# Fitting an antibody to a charged strand and its neighbouring loops

Exposed charges and backbone groups are already well served by water, so a binder must replace the hydrogen bonds it displaces while finding nonpolar surface to cover. This site, on a bacterial multi-ubiquitin domain-containing protein, posed that problem with a mixture of acidic, basic and hydrophobic residues.

Target sequence: MAVEKDIEVEVWVNDKPVVLRGVRQTGASIKQAAITEGVRIDEDFVLSIELGGGRTKLVGDDDEVVVRAGERFLAIENDDNS

Starting antibody Fv: VH: EVQLQQSGPELVKPGASVKMSCKASGYTFTGFVIHWVKQKPGQGLEWIGYIQIENGETKYNEKFKGKATLTSDKSSSTAYMELSSLTSEDSAVYYCARGRLMVYWGQGTLVTVSA VL: DIVMTQSPATLSVTPGDRVSLSCRASQSIGDYVHWYRQKSHESPRLLIKYADQLMSGIPSRFSGSGSGSDFTLSINSVEPEDVGVYYCQNSYGNRYTFGSGTKLEIK

Predicted complex (target, then binder):
């Protein structure tokens, strides 16, 4: 039986490729994978997914998402604590 | 083990077309892009384009629009590049590479265009 | 298109030398630059991603630096196995351009 976590898909975070293990992710897990792959963000950044046509949707740390290869995420520094 | 096995060398005449293959194994084929890169003998690397296997979307270097066509077949885990209207300028080794960072490369396909 | 200019075109050195290879982008590209080495009759190999991040399995004598438009690959102490052609590559804006390459050879 193929385990879903053995599936690798490549997405974008801040225009940098990030390989995710498994298609079922959360905002937190996507950011952590990006950090591990050398994208210069941290866990407090605000994550969004691009929907096409210039539209984006926020992906909270606990929001579940089913990812597809080539999807584009944007992680922006959170200024709320400045 | 990630492997990209490319088709063998091609000797073709000017004006013809050639289609080469890049068979992937050892990973989720639909999870990554496949890039194609040209290298003329004794010269540098030139990016041709990529195909996003998941949805079939392509992006081309402007220089190669109309020259190269990128396709794939998910059922055989194979990416293809077709070159049209061949001239001597198309004589080169053509590589496929997996992933946006091009970590894994095929061994290359030599194309020789000769009258 | 972003042009990647590499210098020198050829660098002839003695084993043990410290060398630096230059790559200049025609516009600012942040850290979206990568370095490959191609040995004779082989496919290119990614050495350094995002200007300064050494790939797993690459010897620590290799390092990268720079940001914006000026980038450097350094080899602390060249070994005979390091011969080959080194390419920098831009990936800014989801477009991919290679520099013309620097050939590293041993005297």
């Amino acid at each position: 039986m193929a385990v879903e976590k053995d599936i690798e898909v490549e997405v974008w975070v801040n225009d940098k490729p990030v390989v995710l293990r498994g298609v079922r992710q959360t905002g937190a897990s996507i950011k952590q994978a990006a950090i591990t792959e050398g994208v210069r963000i941290d866990e407090d950044f605000v994550l969004s997914i691009e929907l096409g046509g210039g539209r984006t949707k926020l992906v909270g740390d606990d929001d579940e998402v089913v990812v597809r290869a080539g999807e584009r995420f944007l992680a922006i520094e959170n200024d709320d604590n400045s | 083990e990630v492997q990209l096995q490319q088709s063998g060398p091609e000797l073709v005449k000017p004006g013809a077309s050639v289609k080469m293959s890049c068979k992937a194994s050892g990973y989720t084929f639909t999870g990554f892009v496949i890039h194609w890169v040209k290298q003329k003998p004794g010269q540098g690397l030139e990016w041709i384009g990529y195909i996003q296997i998941e949805n079939g979307e392509t992006k081309y270097n402007e220089k190669f629009k109309g020259k190269a066509t990128l396709t794939s077949d998910k059922s055989s885990s194979t990416a293809y590049m077709e070159l049209s209207s061949l001239t001597s300028e198309d004589s080169a080794v053509y590589y496929c590479a997996r992933g946006r960072l091009m970590v894994y490369w095929g061994q290359g396909t030599l194309v020789t265009v000769s009258a | 298109d972003i042009v990647m200019t590499q210098s020198p075109a050829t660098l002839s050195v003695t084993p043990g030398d410290r060398v630096s290879l230059s790559c200049r982008a025609s516009q600012s590209i942040g850290d979206y630059v990568h370095w490959y080495r191609q040995k004779s009759h082989e496919s290119p190999r990614l050495l350094i991603k995002y200007a300064d991040q050494l790939m797993s399995g690459i010897p620590s004598r290799f390092s990268g630096s720079g940001s914006g438009s000026d980038f450097t690959l350094s080899i602390n102490s060249v070994e005979p196995e390091d011969v080959g052609v080194y390419y920098c590559q831009n990936s800014y804006g989801n477009r991919y351009t290679f520099g013309s390459g620097t050939k590293l050879e041993i005297k």

The structures and effects described here are unverified model predictions, not measurements. H: and L: mark the antibody's heavy and light chains, each numbered sequentially, and unprefixed residues belong to the target. Each candidate was compared with the parent, the best design up to that point.

## CDR-H1 and CDR-L2

The first candidate carried H:G31F, replacing a CDR-H1 glycine whose backbone hydrogen-bonded to the backbone of E10. It was expected to weaken the complex and was dropped. The model could not place it reliably, but a bulky ring may have hindered the close approach that backbone pairing requires.

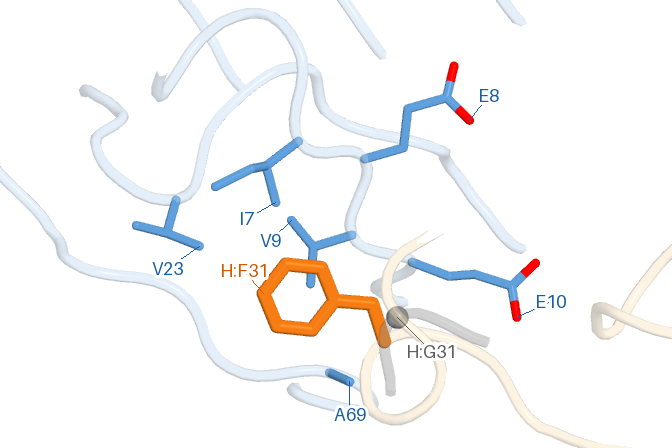
H:G31F near target E8, V9 and E10, with the old side chain gray, the new one orange and target residues blue. Here and below, any dashes link polar atoms that lie close in one sampled model; a bond that most other predictions lack is treated as absent in the text.

H:G31K changed the same glycine, together with L:Y50T in CDR-L2, where the tyrosine had rested against K16. The model indicated a much weaker interface, and the parent stayed. With no dependable pose, the loss could not be divided between crowding the strand and removing the aromatic ring.

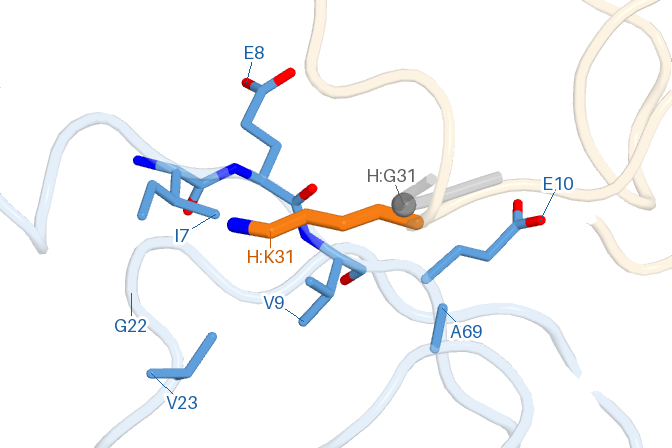
H:G31K, overlaid on the parent's pose, near target E8, V9 and E10.

## CDR-H2 and CDR-H3

H:Q52L replaced a CDR-H2 glutamine that lay against A69. This was probably a better binder, and it became the parent. Leucine covered both A69 and G70, although the packing of H:E54 on A69 and H:R100 on E10 was lost. A nonpolar side chain plausibly suited this small alanine-glycine patch better than an amide that needed hydrogen-bond partners.

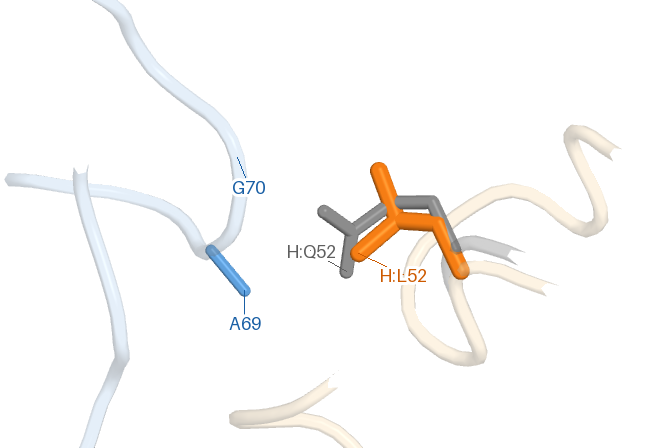
H:Q52L beside target A69 and G70.

The next candidate combined H:L52K, at that patch, with H:R100K in CDR-H3. The arginine had hydrogen-bonded to E10 through its own backbone, lain against W12 and P17, and engaged D15 through a salt bridge and a hydrogen bond, while sitting near the like-charged R72. Predicted binding fell sharply, and the pair was discarded. No trustworthy pose emerged. Putting a charge on the nonpolar patch may have been costly, but neither lysine was tested alone.

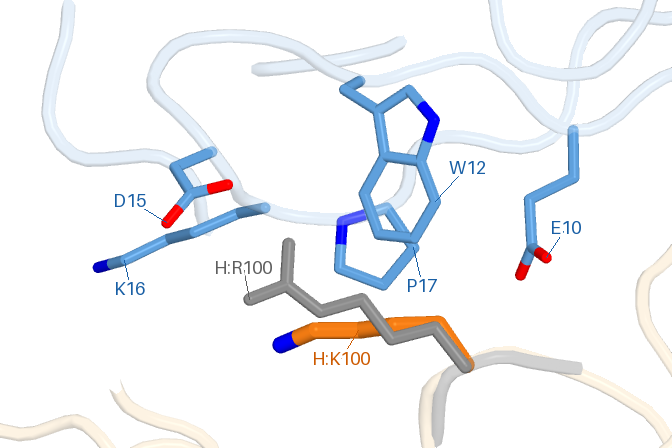
H:R100K, overlaid on the parent's pose, near target E10, W12, D15 and P17.

## CDR-H1 beside E10

H:V33Y enlarged a valine that only grazed E10. Relative to the parent, the modelled interaction became much weaker, so valine stayed. The variant's position was uncertain, though there may have been too little room for tyrosine near E10 and W12.

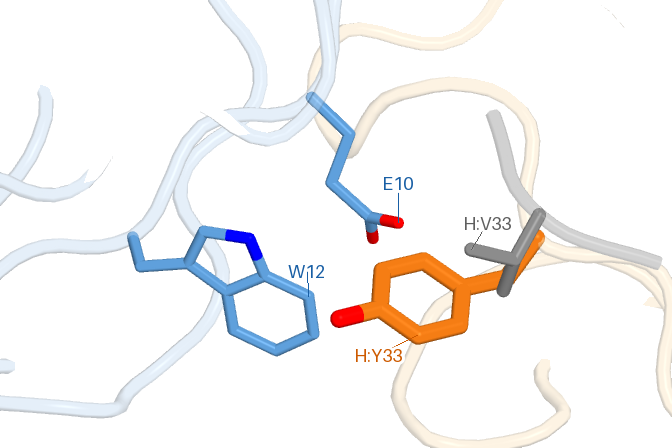
H:V33Y, overlaid on the parent's pose, near target E10 and W12.

H:G31Y again replaced the glycine paired with E10's backbone. It was expected to weaken the complex greatly and was set aside. Like phenylalanine, tyrosine gave no reliable pose, suggesting that adding a hydroxyl did nothing to make a ring acceptable here.

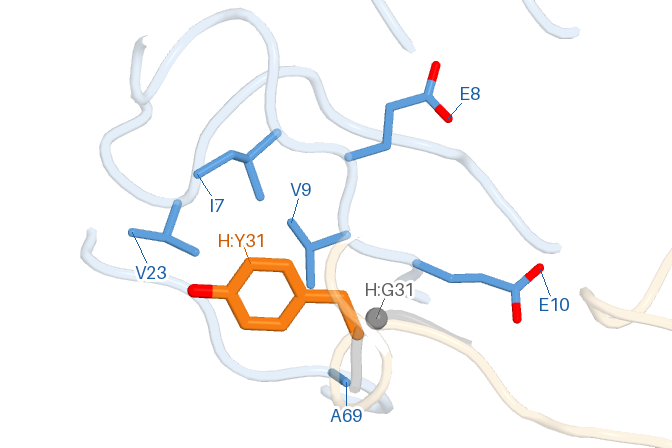
H:G31Y near target E8, V9 and E10.

H:G31L and H:V33I together put larger aliphatic side chains at the backbone-pairing glycine and the valine that brushed E10. The model pointed to a far weaker interface, leaving the parent in place. The complex could not be positioned with confidence. The glycine results made leucine a reasonable suspect, but isoleucine's own effect remained unknown.

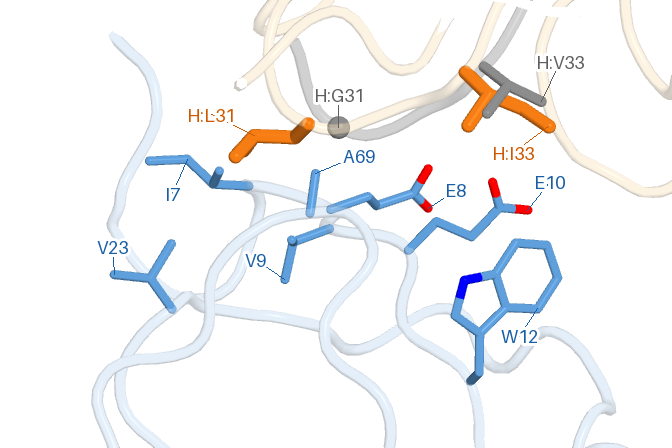
H:G31L and H:V33I near target E8, E10 and W12.

## CDR-L1 and CDR-L3

L:V33L changed a CDR-L1 residue with no persistent target contact, while L:G93N changed a CDR-L3 glycine that just reached D15. This candidate was probably a better binder, and both substitutions were carried forward. Leucine still made no lasting contact and asparagine only skimmed D15, so the contacts did not explain the gain, and neither substitution could be credited separately.

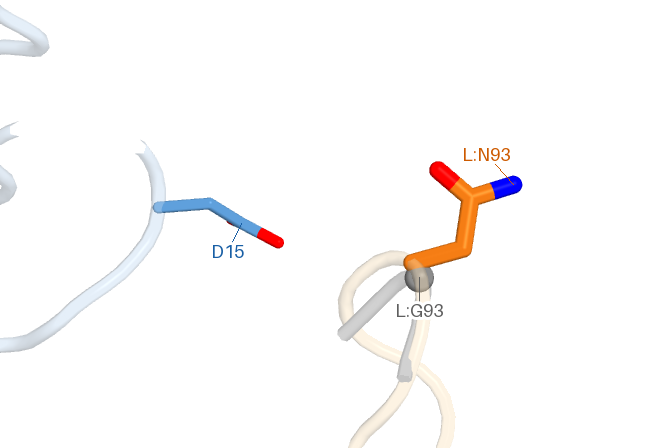
L:G93N beside target D15.

## The heavy chain near R68 and R72

H:E54L replaced a CDR-H2 glutamate that leaned on R68 in this parent and had formed a salt bridge with it in the starting design. Predicted binding weakened, so glutamate was retained. Leucine packed against R68 and A69, but that extra contact apparently did not make up for losing a negative charge beside the arginine.

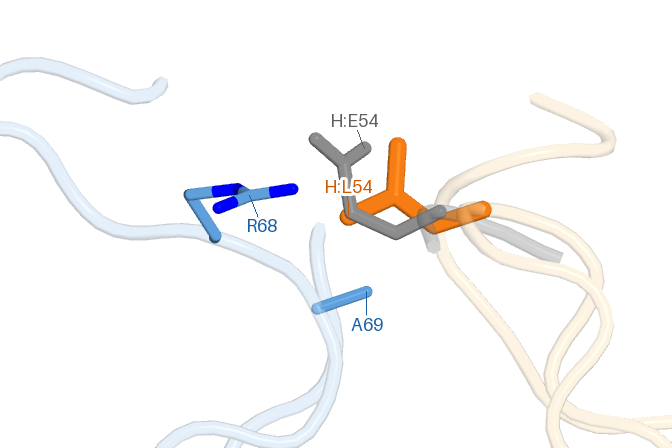
H:E54L beside target R68 and A69.

H:R100G removed the long side chain that contacted W12, D15 and P17 and sat close to R72. Relative to the parent, the computed interaction became stronger, and this candidate took over. Glycine kept the backbone hydrogen bond to E10. L:Y50 gained contact with G38, while H:T28 lost its hydrogen bond to E8's backbone and L:N94 its packing on W12. Relief of repulsion from R72, or greater loop freedom, may have outweighed the lost contacts, including the D15 salt bridge.

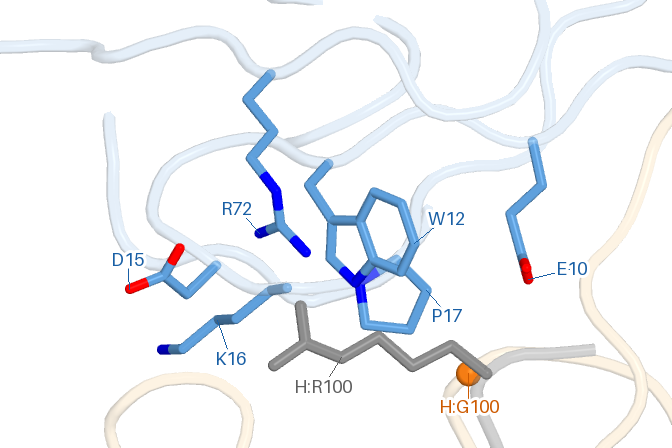
H:R100G near target E10, W12, D15, P17 and R72.

## The heavy-chain loops from E8 to G70

H:G31P put a ring into the backbone at the glycine paired with E10. It was expected to weaken the complex severely and was not kept. Yet proline preserved the hydrogen bond and packed against E8 and V9, and H:E54 regained contact with A69. These contacts did not account for the loss. Taken with the other replacements, it suggested that the position needed glycine's small size or its unusual backbone freedom.

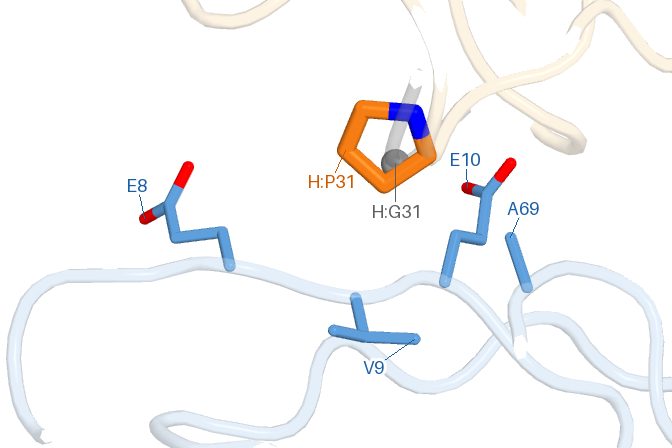
H:G31P near target E8, V9 and E10.

H:F32L replaced the CDR-H1 phenylalanine that spanned E8, E10 and V19. The model gave a much weaker interface, and the parent remained. Leucine reached only E10. Elsewhere, H:L52 lost G70, and H:E54 lost its salt bridge with R68 while gaining contact with A69. The broad ring had probably covered valine and the glutamates' nonpolar stems in a way that also helped seat CDR-H2.

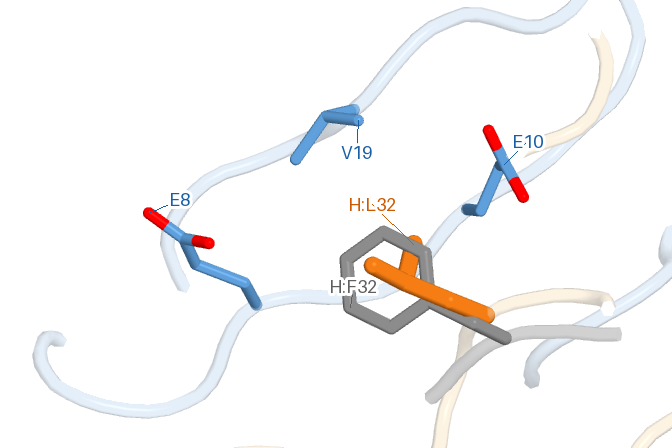
H:F32L beside target E8, E10 and V19.

H:E54P replaced the glutamate that formed a salt bridge with R68 in this parent. It was probably a far worse binder and was dropped. Proline touched only A69. Like leucine, it offered R68 no countercharge, and its rigidity may also have strained the loop.

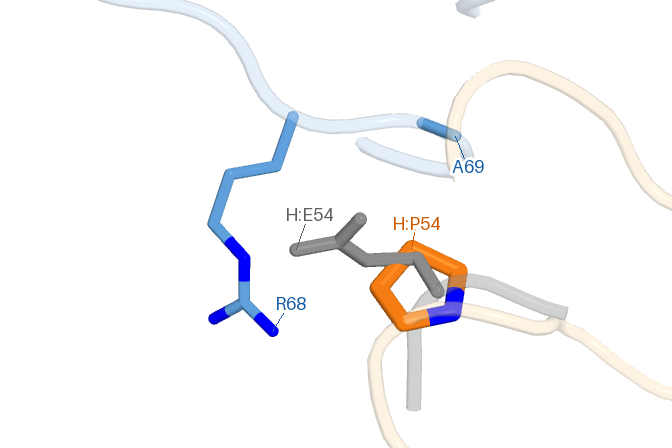
H:E54P beside target R68 and A69.

H:F32M changed the ring lying across E8, E10 and V19, alongside L:K49I at a framework lysine that hydrogen-bonded to E37's backbone. Predicted binding dropped steeply, and neither was kept. Methionine retained the ring's partners, but isoleucine scarcely reached E37. H:V33 gained a backbone hydrogen bond to E10, while CDR-H2 showed the same contact changes as with H:F32L. That echo hinted that the ring's shape mattered, although losing lysine's hydrogen bond could also have contributed.

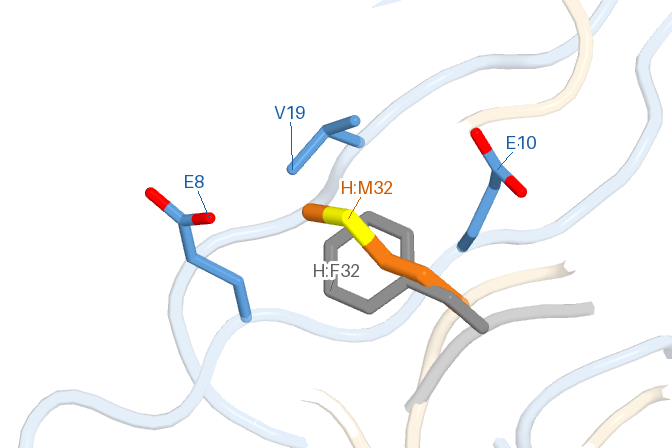
H:F32M beside target E8, E10 and V19.

H:L101A shortened a CDR-H3 leucine that rested on P17. Relative to the parent, the modelled interaction became weaker, so leucine stayed. Alanine hardly met P17, and L:Y50 lost its contact with G38. A methyl group was probably too short to cover the proline's nonpolar ring.

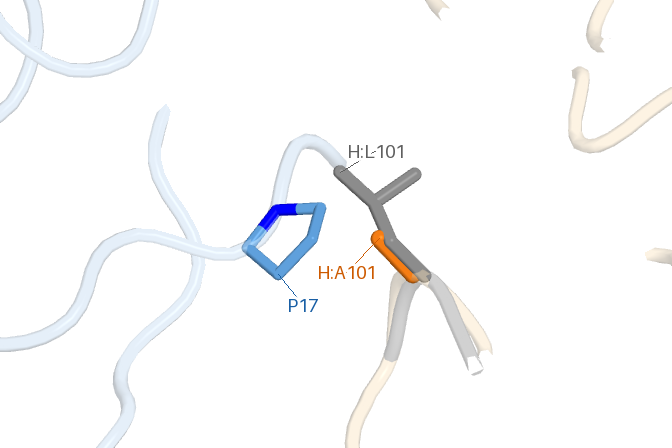
H:L101A beside target P17.

H:L52F enlarged the leucine covering A69 and G70. It was expected to weaken the complex and was not carried forward. Phenylalanine touched G70 but lost A69, suggesting that this patch called for a particular shape as well as hydrophobicity.

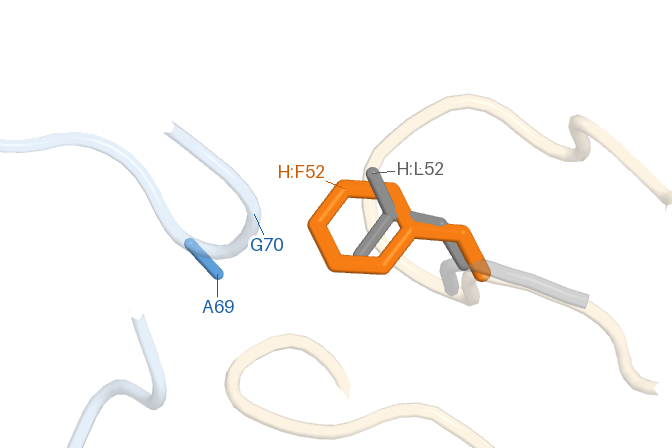
H:L52F beside target A69 and G70.

## The complete interface

The best design carried H:Q52L, H:R100G, L:V33L and L:G93N. Its interface was modelled with confidence, and it was predicted to bind far better than the starting antibody.

Final antibody Fv: VH: EVQLQQSGPELVKPGASVKMSCKASGYTFTGFVIHWVKQKPGQGLEWIGYILIENGETKYNEKFKGKATLTSDKSSSTAYMELSSLTSEDSAVYYCARGGLMVYWGQGTLVTVSA VL: DIVMTQSPATLSVTPGDRVSLSCRASQSIGDYLHWYRQKSHESPRLLIKYADQLMSGIPSRFSGSGSGSDFTLSINSVEPEDVGVYYCQNSYNNRYTFGSGTKLEIK

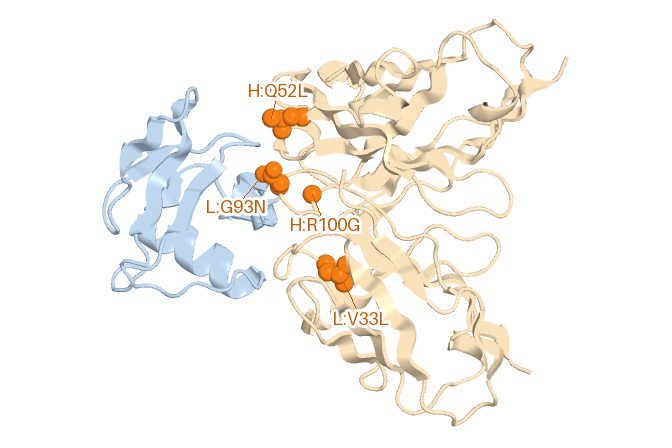
The final complex, with the target pale blue, the binder pale orange and side chains differing from the start as orange spheres.

## What the target asked of a binder

The predictions favored glycines at H:31 and H:100, each hydrogen-bonding to E10 through its backbone, surrounded by well-fitted hydrophobic side chains. These were phenylalanine at H:32 over E8, E10 and V19, valine at H:33 against W12, leucine at H:52 on A69 and G70, and leucine at H:101 on P17. An acidic residue was preferred at H:54, facing R68.

The light chain supplied much of the polar contact, though these positions were not tested individually. L:D31 paired with K16 and R40, L:D52 with R40, and L:N94 hydrogen-bonded to R72. L:Y32 and L:Y50 packed against K16, while L:K49 and L:Q53 bonded to the backbones of E37 and G38. L:L33 and L:N93 were favored only as a pair.

The predictions argued against replacing H:G31, placing large rings at H:33 or H:52, trimming H:F32 or H:L101, and removing the charge at H:54. Arginine at H:100, close to R72, was less favored than glycine, a reminder that a side chain rich in contacts was not always the better choice.